# Side-chain swaps in a minibinder against a SnoaL-like protein

This site on a SnoaL-like domain-containing protein from Pseudomonadota posed a mixed chemical problem. A binder had to cover hydrophobic side chains, accommodate nearby charges and meet loops whose backbone could either hydrogen-bond to it or stay in water. The starting point was a helical minibinder of 89 residues.

Target sequence: MEHASNRGPATPHDPAPAHGLGPAELVDEYLRILMIPDPEGVRGFISDDLRIRFTGGRAMKTPADCAAFNASRYAWVKKRIERTEVVAGGTPEETVVYSLGTLHGAWPDGTPFEGNRYVDRYVVRHGLIVQMDVWNDSAEWLLDRQGASNGGPTP

Starting binder: MEFFNLDNENMSMEELKEAYENQKKISDEITLSTPNEDLAEFYKQSRKLADILEETGTPEAKKLLKKFYLVRGKFIKKVSAKAKAEAAQ

This is the structural model for those sequences.
Amino acid sequence: MEHASNRGPATPHDPAPAHGLGPAELVDEYLRILMIPDPEGVRGFISDDLRIRFTGGRAMKTPADCAAFNASRYAWVKKRIERTEVVAGGTPEETVVYSLGTLHGAWPDGTPFEGNRYVDRYVVRHGLIVQMDVWNDSAEWLLDRQGASNGGPTP
Amino acid sequence: MEFFNLDNENMSMEELKEAYENQKKISDEITLSTPNEDLAEFYKQSRKLADILEETGTPEAKKLLKKFYLVRGKFIKKVSAKAKAEAAQ
């Protein structure tokens, strides 16, 4: 039986780190904890000076701020991680991780949603997340719910 | 490093708490001198325990999992500190 991985395979030029915790695994676990949600549980995964640019270009100070934003938009939300891609960063010490997939959950009135796409970009340095950038299609789903777009988004 | 055995198909909450205490103790003993092979083994074992707690999913298991993520976070910080020390040489 195959077990679905929420991340794509590592590229051939990304050797596994000696301690076994790669950047993709770090980001995957970070996201699993945030999806609970447990933003305090990720404290060990991030640098003290983490920079966050959340969806819509919103600067956030902490993962807890991201959780608060999500709580204002959704009754609940989770990622279906479909692909994780790892590429070299701008320095030898940095690796970039892209997490891609869709969101699913419920709006505050209980109406379910799915299929709004996301992409997250992480910078990992010395085994910690130092940057988190988030984009998603949720604004398109919200516009469609309000009757503001013809031919609504395709899931 | 001597890990509580996680291969039991249906671990009781008592066994899960023992596994947690065992891994917390092992994690507390990790230093900059701990070999990378031992760090990799701790990562594997701690990932497995977290998975078991998540799959168990009872309120008691969820509470223990939140505590255990703090243990895993401290481990990750120790690994980062070792990587920083090695890069500075």

Binder helix 2 lay along the target loop from A18 to L21 and formed salt bridges to target R32. Binder helix 3 ran from target I33, I36 and D38, past L26 and F45, to H126 and L128. Every structure and effect on binding described here was computed, not measured.

## Variant 1: I76->M

Relative to the starting design, I76->M was predicted to be detrimental to binding. On binder helix 3, isoleucine had rested against target L21, L26 and F45. Methionine met target H19 and G44 instead, and several other contacts shifted. The longer, unbranched chain apparently fitted the hydrophobic patch poorly, and I76 stayed.

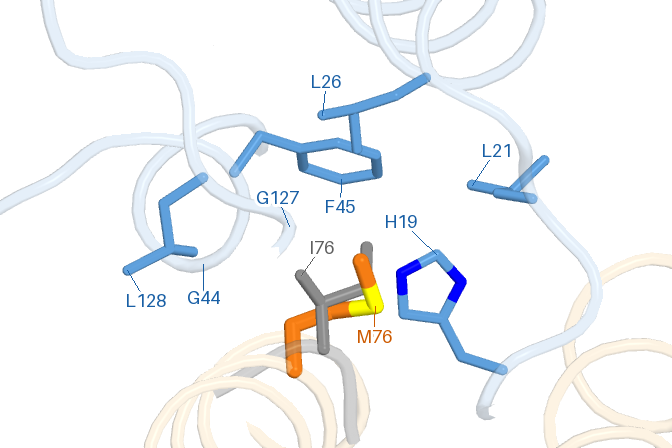
I76->M near target L21, L26 and F45, with the old side chain gray, the new one orange and target residues blue. The close-ups each come from a single predicted structure, whose polar contacts are dashed; the text follows the consensus of the predictions, so the two can differ.

## Variant 2: E54->D + I76->V

E54->D + I76->V — predicted call: better. The shorter acid on binder helix 2 kept the salt bridge to target R32, while valine held target L21, L26 and F45 and added G44. Both swaps preserved the chemistry with one carbon fewer, and neither could be credited alone. The pair became the running best.

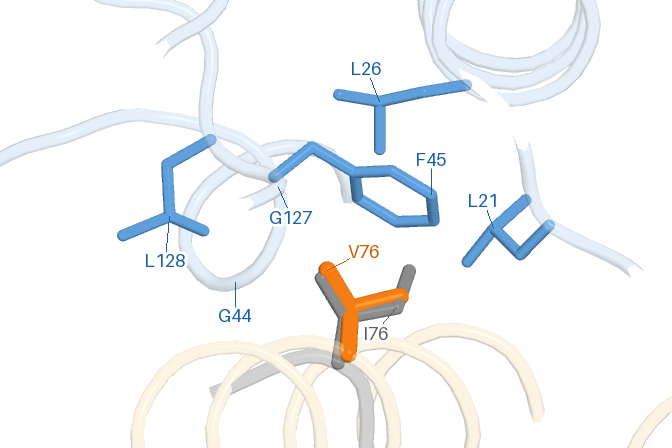
I76->V beside target L21, L26, G44 and F45.

## Variant 3: D54->N + V79->F

Predicted affinity for the D54->N + V79->F variant went down sharply. Neutral asparagine lost the salt bridge to target R32. Phenylalanine on binder helix 3 touched target H19, as valine already had. Lost charge, added bulk or both could have been responsible, and neither swap was kept.

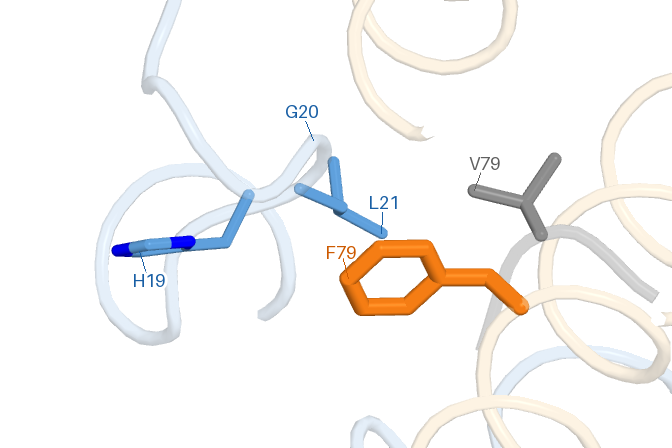
V79->F beside target H19, G20 and L21.

## Variant 4: S80->K

With S80->K made, binding was expected to be much poorer. Serine on binder helix 3 had hydrogen-bonded to the backbone of target H126 and touched L128. The variant could not be placed reliably, but a long lysine plausibly lacked room where a small hydroxyl had reached the backbone. S80 stayed.

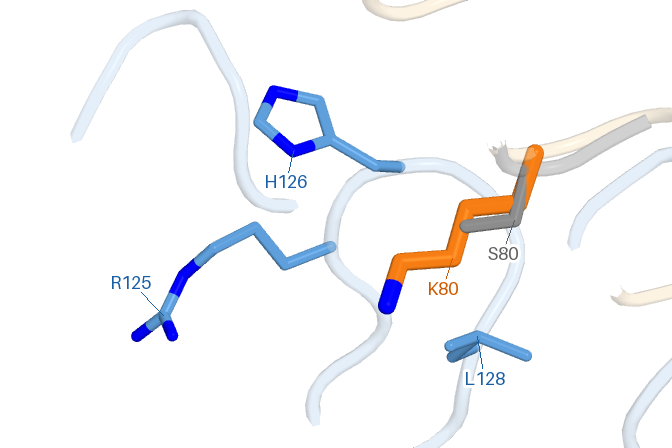
S80->K laid onto the earlier design's pose, near target R125, H126 and L128.

## Variant 5: R47->D + Y69->W

R47->D + Y69->W was predicted to be strongly detrimental relative to the running best. On binder helix 2, R47 had paired with target E29, while Y69 on helix 3 had covered target I33 and I36. No dependable arrangement emerged. Aspartate might have repelled target E29, or tryptophan might have been too large. Both were dropped.

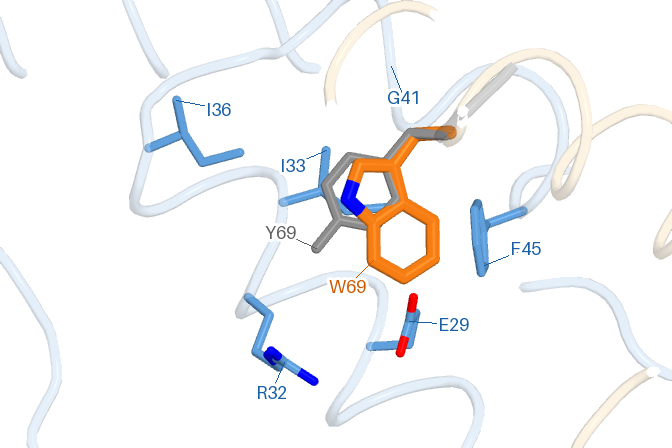
Y69->W laid onto the earlier design's pose, near target E29, I33 and I36.

## Variant 6: D54->E + V76->L

D54->E + V76->L — predicted call: much worse. Leucine retained target G44 and F45 but lost L21 and L26. Glutamate no longer held target R32, although it had in the starting design, suggesting a shifted fit. Binder Y69 also lost target I36, and a new salt bridge from binder K77 to target D48 did not compensate. The pair was discarded.

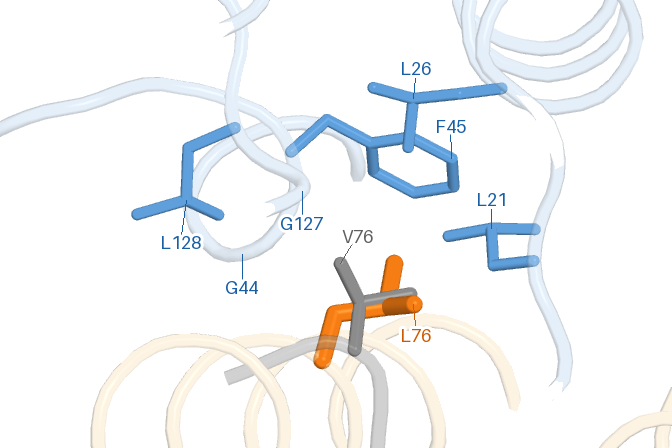
V76->L beside target L21, L26, G44 and F45.

## Variant 7: G73->H

Predicted affinity for the G73->H variant fell steeply. Glycine on binder helix 3 had only grazed target G44 and F45, and histidine left the binder's placement uncertain. The absence of a side chain probably allowed the helices to approach closely, so that even a light contact mattered. G73 stayed.

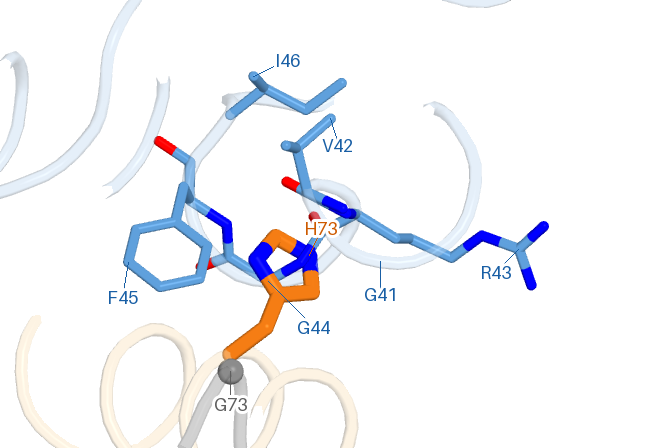
G73->H laid onto the earlier design's pose, near target G41, G44 and F45.

## Variant 8: Y69->R

With Y69->R made, binding was expected to be better. Tyrosine had lain against target I33 and I36. Arginine kept the I33 contact and formed a salt bridge to target D38. Its hydrocarbon stem and charged tip seemed to suit this boundary between hydrophobic and acidic surface. The swap joined the running best.

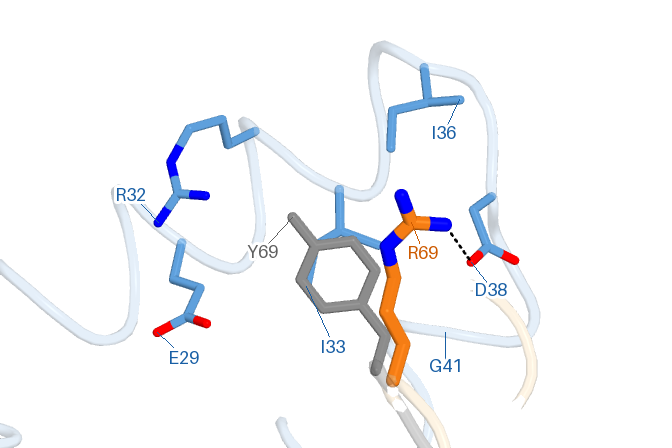
Y69->R beside target I33, I36 and D38.

## Variant 9: L70->G

Relative to the running best, L70->G was predicted to be highly detrimental. Leucine on binder helix 3 had only brushed target E40 and G41. Glycine made no lasting contact, and binder R69 lost target I33. These changes hardly explained so large a drop, though glycine may have loosened the helix. L70 stayed.

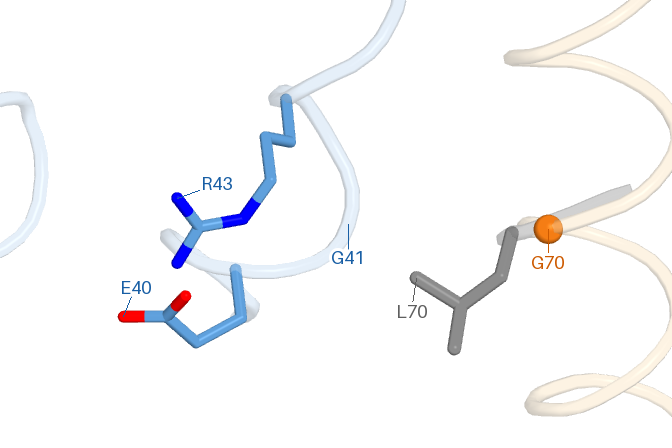
L70->G near target E40, G41 and R43.

## Variant 10: R69->Y + V76->P

R69->Y + V76->P — predicted call: much worse. Tyrosine regained target I36 but gave up the D38 salt bridge. Proline still reached the hydrophobic patch, yet binder K77 lost its hydrogen bond to target I46, and binder A83 left target H126. Proline may have distorted helix 3, but its effect was not isolated. Neither swap was kept.

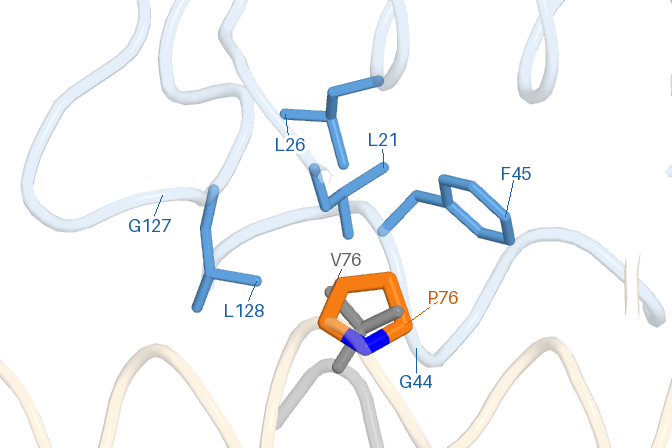
V76->P beside target L21, L26, G44 and F45.

## Variant 11: L70->R

Predicted affinity for the L70->R variant went down. Although leucine had sat near target E40, arginine found no stable partner. Binder R69 added packing against target D38, while binder A83 lost target H126. Together with the glycine result, this hinted that leucine supported the binder's own structure or seating. L70 stayed.

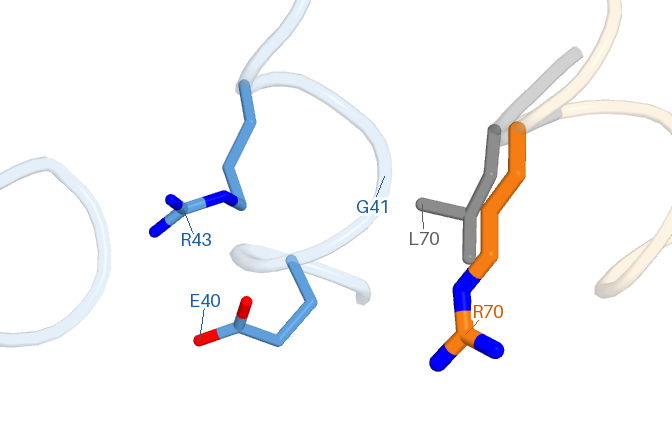
L70->R near target E40, G41 and R43.

## Variant 12: Y43->N

With Y43->N made, modelled binding improved. Tyrosine on binder helix 2 had leaned on target G20 and L21. Asparagine kept the L21 contact and hydrogen-bonded to the target G20 backbone. Glycine leaves its backbone accessible, which probably suited a short amide better than a ring. The swap joined the running best.

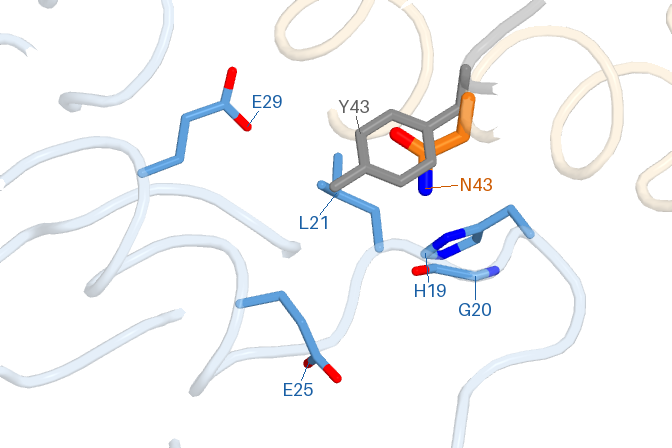
Y43->N beside target H19, G20 and L21.

## Variant 13: T56->V

T56->V was predicted to be neutral for binding relative to the running best. Neither residue at this position on binder helix 2 made a persistent target contact, so exchanging a hydroxyl for a methyl presumably left the interface undisturbed. T56 stayed.

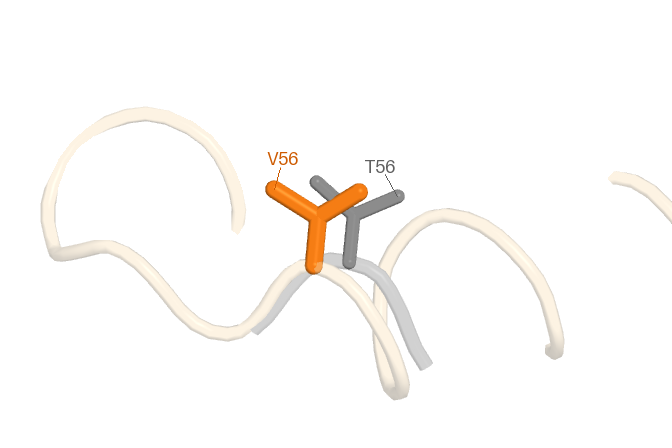
T56->V, with no target residue close enough to be drawn.

## Variant 14: G73->Q

G73->Q — predicted call: much worse. Glycine had sat just against target G44 and F45, and the glutamine variant had no trustworthy bound position. A flexible side chain had now fared like the histidine ring, strengthening the inference that space here was tight. G73 stayed.

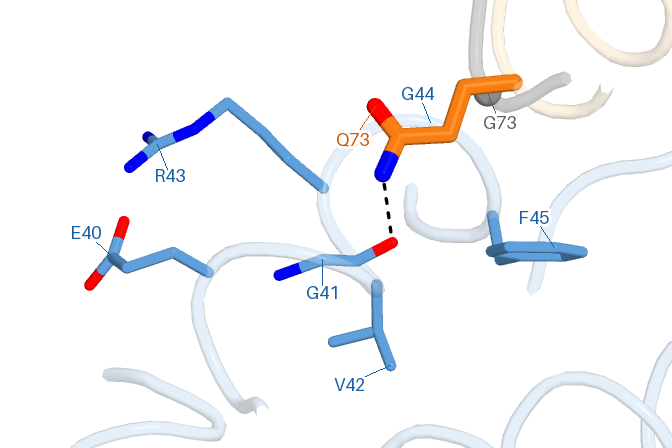
G73->Q laid onto the earlier design's pose, near target G41, G44 and F45.

## Variant 15: V76->I

Predicted affinity for the V76->I variant stayed about the same. Both residues touched target L21 and F45, with isoleucine trading G44 for L26. Either beta-branched side chain seemed to fit. This hinted that E54->D had contributed to the gain in variant 2, although the surrounding design had since changed. V76 stayed.

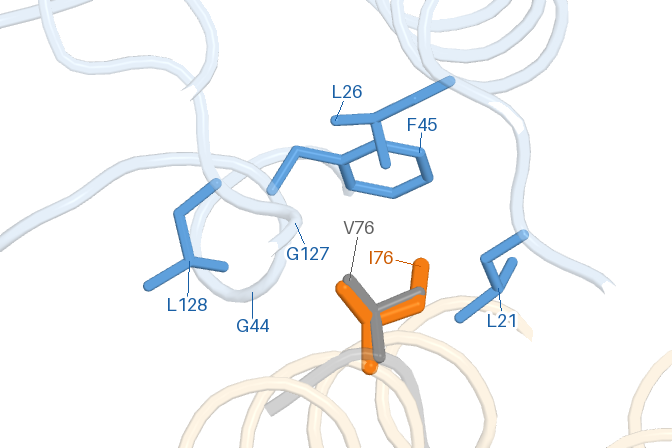
V76->I beside target L21, L26, G44 and F45.

## Variant 16: R47->K

With R47->K made, binding was expected to be comparable. Arginine had formed a salt bridge to target E29, whereas lysine paired with target E25, one helical turn away. The neighbouring acids apparently offered a positive side chain similar alternatives. R47 stayed.

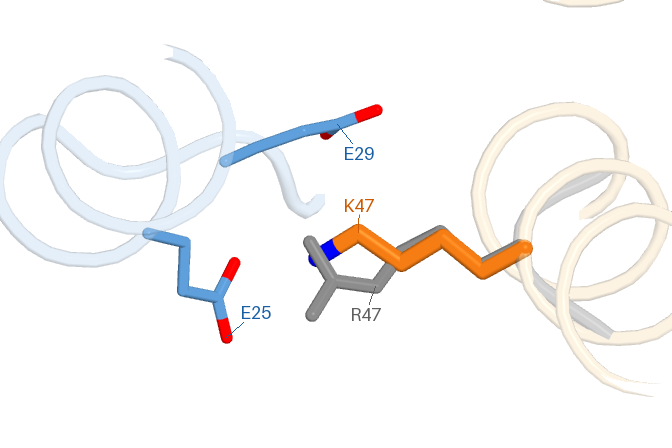
R47->K beside target E25 and E29.

## Variant 17: F75->Y + K77->N

Relative to the running best, F75->Y + K77->N was predicted to be severely detrimental. On binder helix 3, F75 had skimmed target L21, while K77 had lain against target G44 and L128 and hydrogen-bonded to the I46 backbone. The variant's placement was unresolved. Asparagine may have lacked lysine's reach, but harm from the added tyrosine hydroxyl could not be excluded. Both were dropped.

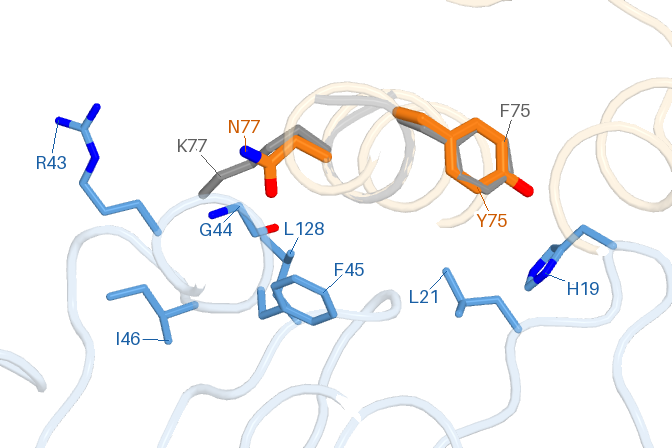
F75->Y + K77->N laid onto the earlier design's pose, near target L21, G44, I46 and L128.

## The final design

The overall best was variant 12, carrying Y43->N + E54->D + Y69->R + I76->V. It was predicted to bind far better than the starting design, and its interface was modelled with confidence.

Final binder: MEFFNLDNENMSMEELKEAYENQKKISDEITLSTPNEDLAEFNKQSRKLADILDETGTPEAKKLLKKFRLVRGKFVKKVSAKAKAEAAQ

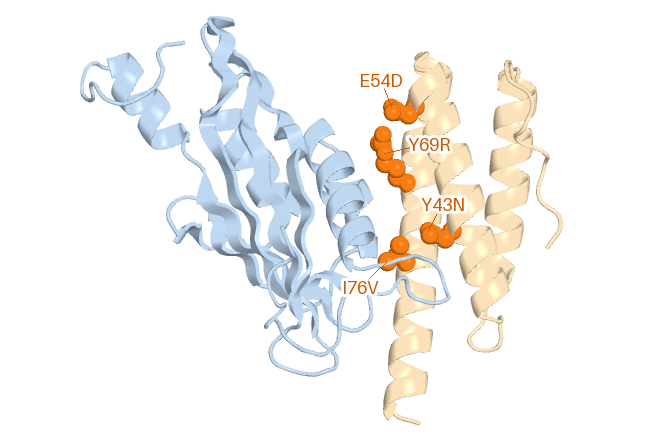
The whole final complex, with the target pale blue, the binder pale orange and side chains that differ from the start as orange spheres.

## What this target wants from a binder

Binder helix 3 carried most of the modelled interface. There the predictions favored valine or isoleucine at 76 against target L21 and F45, glycine at 73, and arginine at 69 spanning target I33 and D38. They also favored keeping serine at 80 and, less certainly, lysine at 77, which bonded to the backbones of target H126 and I46, respectively. Binder K66 and R72 paired with target D38 and E29 but were never varied.

On binder helix 2, the predictions favored a short amide at 43 for the target G20 backbone and accepted either arginine or lysine at 47 near target E25 and E29. Aspartate at 54 was a weaker lesson, since it never changed alone and its salt bridge to target R32 was absent from the final interface.

The predictions argued against bulky side chains at binder position 73, lysine at 80, methionine at 76, and glycine or arginine in place of L70. Leucine or proline at 76, aspartate at 47, tryptophan at 69 and phenylalanine at 79 were also suspect, although each appeared only alongside another swap.